# Mutating a minibinder against a UspA domain-containing protein

The target is a UspA domain-containing protein from Actinomadura.

Target sequence: MSARLLLAVEDSPAALAAARYAVELARTLHAGITAVAVVPNGALVATATATATATAGTFDVPNGDGPTHPPARTVLGHIERLAHLEEVRLQTVRRSGDVARRVLDEARRVGPDLIVLGRAENSASADRAVLAPWVTRVLESAHQPVLVVPAEWRPRGSRPARGPLGRPGS

Starting binder sequence: MDPDTKYDIIQLGNGAVWLYIYRKDGSSDIIEVSKLSREERKEILANARKTEPPEYYANMVRIMESYDQ

Every structure and every effect on binding described here is a computational prediction, not a measurement.

## Step 1: Gln11Glu

The binder's Gln11, on its first strand, forms a backbone-to-backbone hydrogen bond with the target's Arg73. If Gln11Glu is tested, it is expected to come out level with the parent sequence, so Gln11 stays. Glutamate keeps the same bond, which needs no particular side chain, and its charge finds no steady partner.

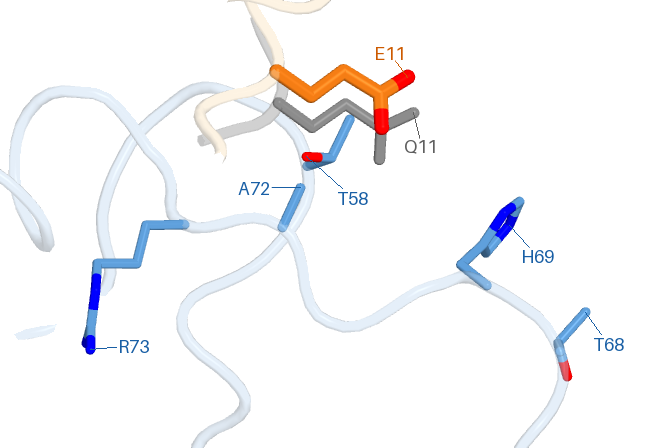
Gln11Glu near the target's His69, Ala72 and Arg73, with the old side chain in gray, the new one in orange and target residues in blue. The close-ups each come from a single predicted structure, whose polar contacts are dashed; the text follows the consensus of the predictions, so the two can differ.

## Step 2: Leu12Phe

Next along the strand, Leu12 rests against the target's Ser12 and Pro13. The model says Leu12Phe strengthens the interface, and the mutation joins the parent sequence. Phenylalanine keeps those contacts and also reaches the target's Asp11, Leu16 and Val75, although the binder's Ile44 loses touch with target Leu165. The larger ring probably covers nonpolar surface that leucine leaves open.

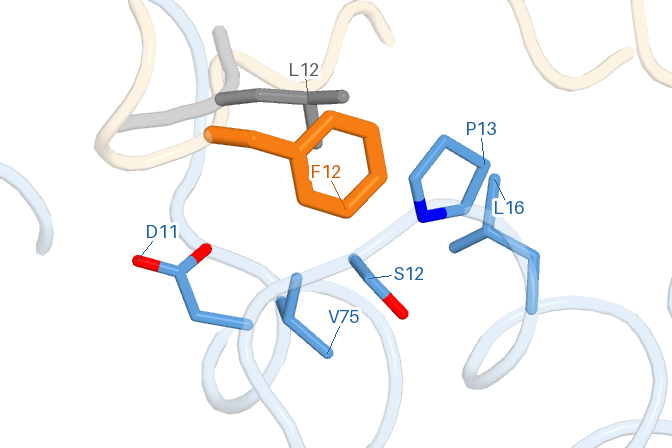
Leu12Phe with the target's Asp11, Ser12, Pro13, Leu16 and Val75.

## Step 3: Ile9Val

Ile9, also on the first strand, touches the target's Ala72 and pairs its backbone with that of Arg73. Ile9Val is predicted to be favorable for binding and is carried forward. Valine, a methylene shorter but still branched and well suited to a strand, makes the same contacts, so they do not explain the gain.

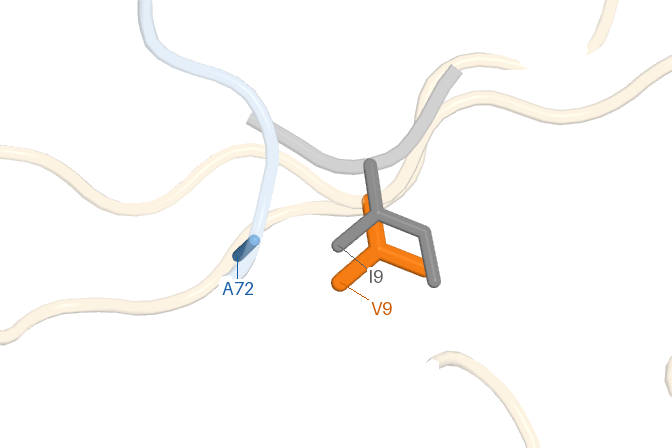
Ile9Val beside the target's Ala72.

## Step 4: Phe12Leu

Phe12 lies against the target's Asp11, Ser12, Pro13, Leu16 and Val75. Restoring leucine, now with Val9 in place, is expected to leave the design far behind the parent sequence, so Phe12 stays. Leucine reaches neither Leu16 nor Val75, and the binder's Ile30 stops packing against target Arg154. This supports the idea that the ring matters because it spans the nonpolar patch.

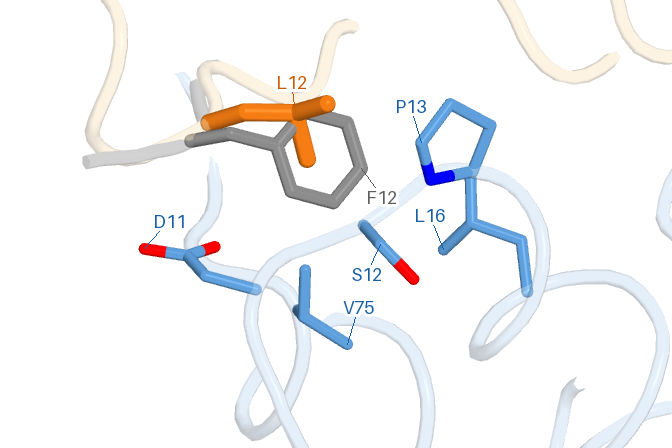
Phe12Leu with the target's Asp11, Ser12, Pro13, Leu16 and Val75.

## Step 5: Glu55Arg

Glu55, on the binder's second helix, has no lasting contact with the target. The model says Glu55Arg leaves the interface about as strong as before, and it is not kept. Arginine reaches the target's His69, but touching this loop residue apparently adds little.

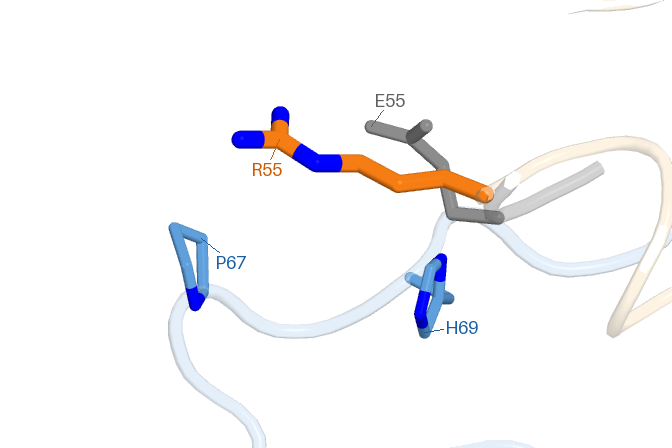
Glu55Arg near the target's Pro67 and His69.

## Step 6: Ile30Asn

On the third strand, Ile30 packs against the target's Leu16, Ala17 and Arg154, and its backbone hydrogen-bonds to Arg154. Ile30Asn is predicted to be unfavorable for binding and is dropped. Asparagine only grazes Arg154, and the binder shifts. Some new contacts form, but Val9 and Gln11 lose their backbone bonds to target Arg73. A small polar amide is probably a poor cover for Leu16 and Ala17.

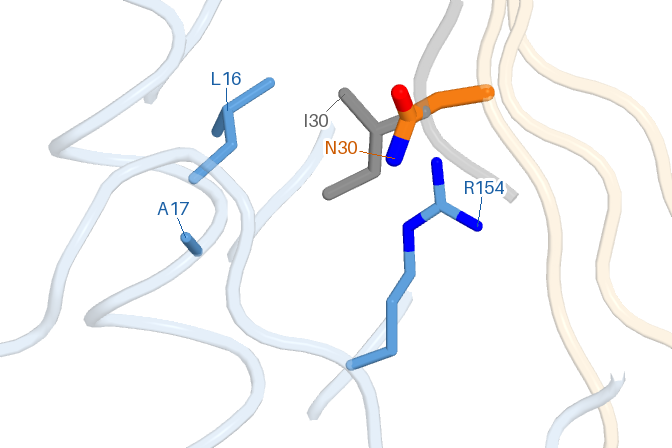
Ile30Asn with the target's Leu16, Ala17 and Arg154.

## Step 7: Arg62Trp

Arg62, on the second helix, just brushes the target's His69 and Pro70. Arg62Trp is expected to finish even with the parent sequence, which is retained. Tryptophan settles against His69, yet as in step 5, contact there brings no clear benefit.

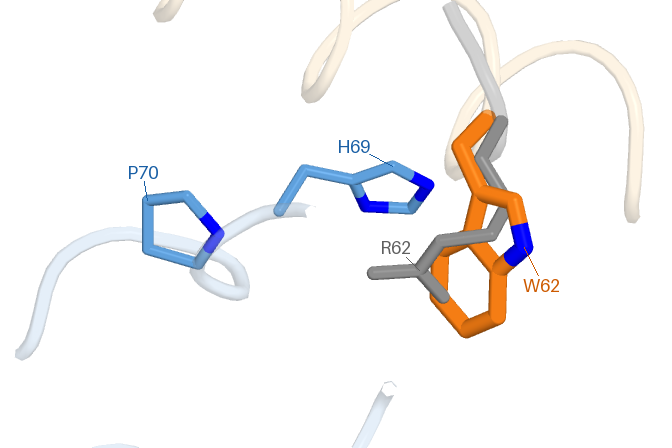
Arg62Trp near the target's His69 and Pro70.

## Step 8: Ile30Ser

This step returns to Ile30, which sits against the target's Leu16, Ala17 and Arg154. The model says Ile30Ser greatly weakens the interface, so isoleucine remains. Serine hydrogen-bonds to Arg154 but gives up all of that packing, and new contacts elsewhere with target His78 and Pro164 do not compensate. Both polar replacements suggest a need for nonpolar bulk.

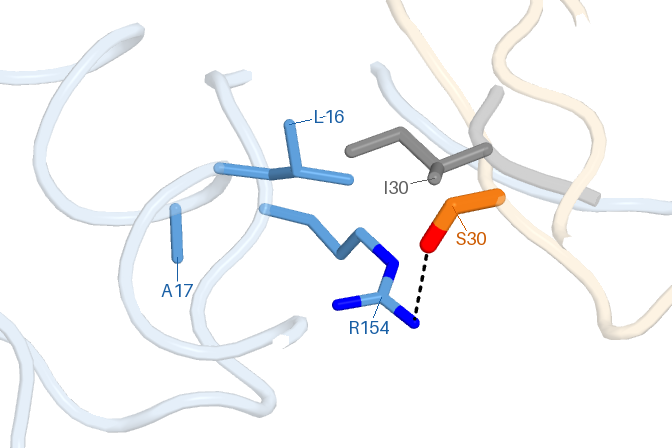
Ile30Ser with the target's Leu16, Ala17 and Arg154.

## Step 9: Phe12Lys

Here lysine replaces Phe12, whose ring covers the target patch that includes Pro13, Leu16 and Val75. Phe12Lys is predicted to be highly unfavorable for binding and is discarded. The model cannot place this binder with confidence, so no new contacts can be assigned. Putting a flexible, charged chain on a largely nonpolar surface is a plausible cause.

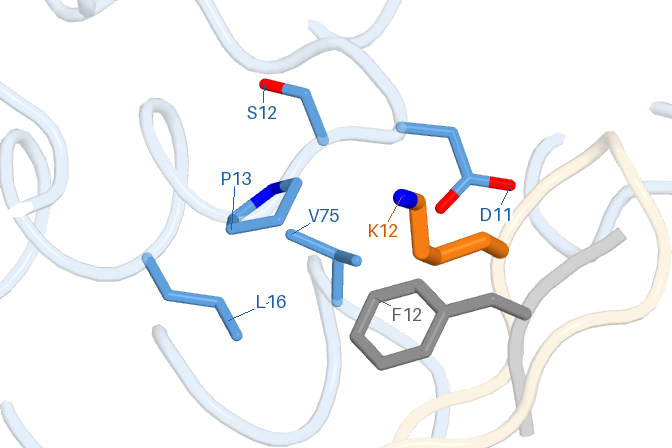
Phe12Lys with the target's Asp11, Ser12, Pro13, Leu16 and Val75.

## Step 10: Glu52Ala

Glu52, in a binder loop, forms a salt bridge with the target's Arg81. If Glu52Ala is tested, it is expected to roughly match the parent sequence, so Glu52 stays. Alanine makes no steady contact with the target. The bridge seems dispensable, perhaps because the binder's Asp8 also pairs with Arg81.

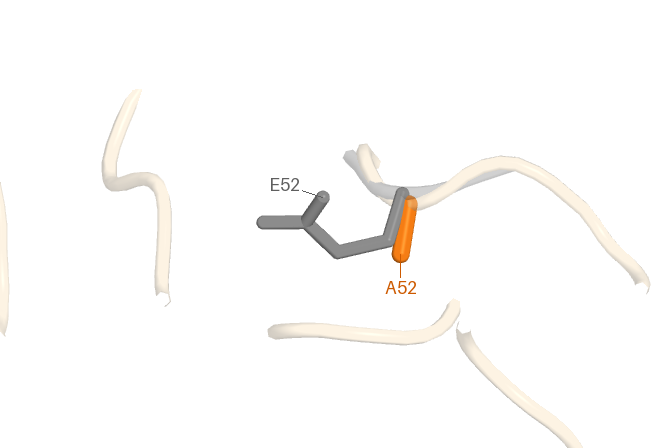
Glu52Ala, with the old binder laid onto the new pose and no target residue close enough to draw.

## Step 11: Ile44Val

Ile44, on the first helix, has no steady target contact in the parent sequence. The model says Ile44Val neither strengthens nor weakens the interface, and it is not adopted. Valine touches the target's Leu165, and the binder's Asp8 gains packing against target His78, but these additions seem to count for little.

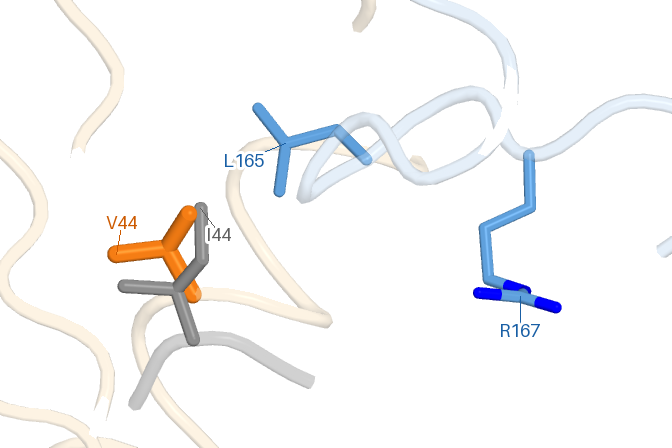
Ile44Val near the target's Leu165 and Arg167.

## Step 12: Lys35Asn

Lys35 lies in a binder loop and makes no persistent contact with the target. Lys35Asn is predicted to be unfavorable for binding, so lysine stays. Asparagine makes no steady contact either. The salt bridge from Glu52 to target Arg81 disappears, but step 10 loses it at no clear cost, so the contacts leave this result unexplained.

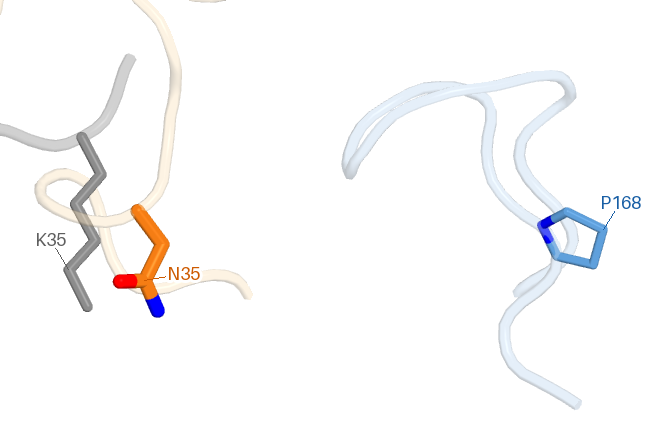
Lys35Asn near the target's Pro168.

## Step 13: Asp8Ile

On the first strand, Asp8 forms salt bridges with the target's Arg73 and Arg81, packs against Arg73 and hydrogen-bonds to His78. Asp8Ile is expected to fall well behind the parent sequence and is set aside. No reliable bound arrangement emerges. Isoleucine offers neither charge nor side-chain hydrogen bonds, so it probably deprives this basic cluster of an important partner.

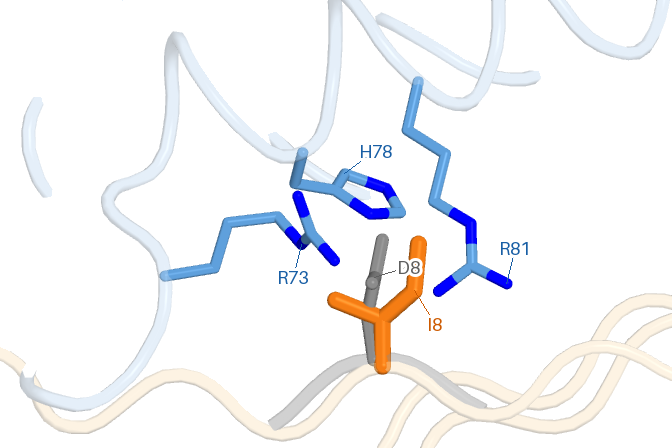
Asp8Ile, with the variant laid onto the earlier design's pose beside the target's Arg73, His78 and Arg81.

## Step 14: Arg62Glu

This mutation reverses the charge of Arg62, which lightly touches the target's His69 and Pro70. The model says Arg62Glu leaves the interface much as it is, and the parent sequence is unchanged. Glutamate hydrogen-bonds to His69. With basic, aromatic and acidic residues all faring alike, position 62 appears to be peripheral.

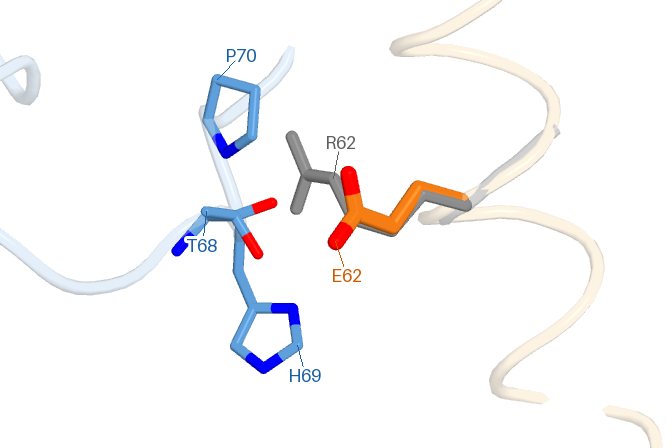
Arg62Glu, with the old binder laid onto the new pose, near the target's Thr68, His69 and Pro70.

## Step 15: Ile30Trp

Tryptophan now replaces Ile30, against the target's Leu16, Ala17 and Arg154. Ile30Trp is predicted to be favorable for binding and enters the parent sequence. It keeps that packing and the backbone bond to Arg154, while extending to the target's Arg20 and Pro155. Nearby, the binder's Ser28 gains a hydrogen bond to Arg20, and Asp29 a salt bridge to Arg154. The broad indole ring probably fills the space between the target's helix and loop better than isoleucine, the opposite of what the small polar residues do.

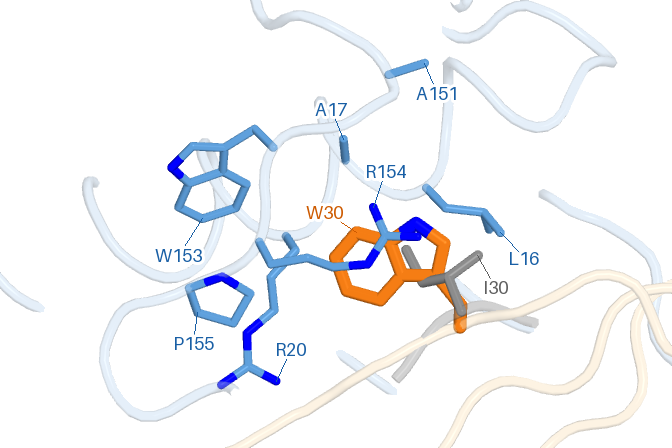
Ile30Trp with the target's Leu16, Ala17, Arg20, Arg154 and Pro155.

## Step 16: Ile21His

Ile21, on the second strand, leans on the target's Pro164. Ile21His is expected to come out on a par with the parent sequence and is not kept. Histidine makes no steady target contact, and the binder shifts. Its Trp18, Ser28 and Ile31 lose contacts with target Leu16, Ser158 and Pro164, respectively, while its Lys6 gains one with Leu85. The contacts alone do not show why these losses cost so little.

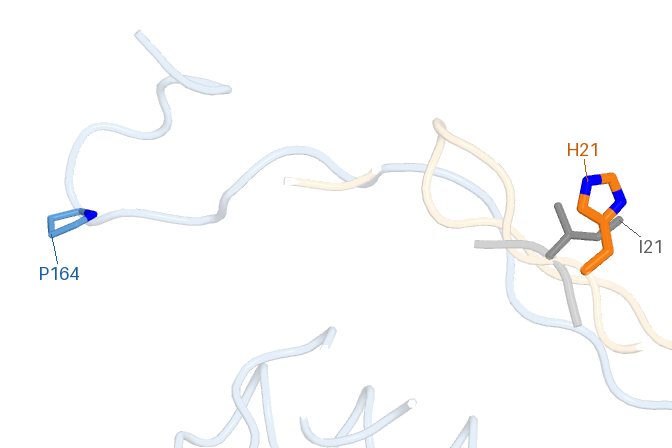
Ile21His beside the target's Pro164.

## The resulting design

The best design carries Ile9Val, Leu12Phe and Ile30Trp. It is predicted to bind far better than the starting binder, with a confidently modelled interface.

Final binder sequence: MDPDTKYDVIQFGNGAVWLYIYRKDGSSDWIEVSKLSREERKEILANARKTEPPEYYANMVRIMESYDQ

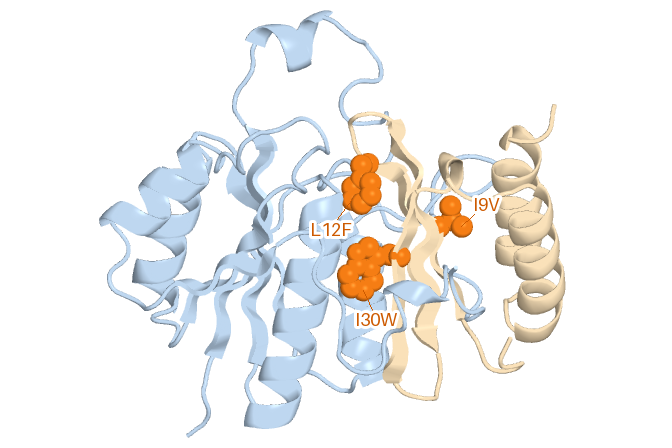
The whole final complex, with the target in pale blue, the binder in pale orange and the side chains that differ from the start as orange spheres.

## What this target wants

The predictions favor large aromatic side chains on either side of the target's Leu16: phenylalanine at binder position 12, reaching Pro13 and Val75, and tryptophan at position 30, reaching Ala17, Arg20, Arg154 and Pro155. They also favor aspartate at position 8, facing the target's Arg73, His78 and Arg81. Between positions 8 and 12, binder residues 9 and 11 pair with the backbone of target Arg73. Valine is preferred to isoleucine at 9, and lysine to asparagine at 35, for reasons the contacts do not reveal.

The changes to avoid, by these predictions, are a smaller or charged residue at 12, a small polar one at 30, and a nonpolar replacement for Asp8. The mutations tried at 11, 21, 44, 52, 55 and 62 make little computed difference, so extra contacts with the target's His69 or Leu165 look less valuable than fuller coverage around Leu16.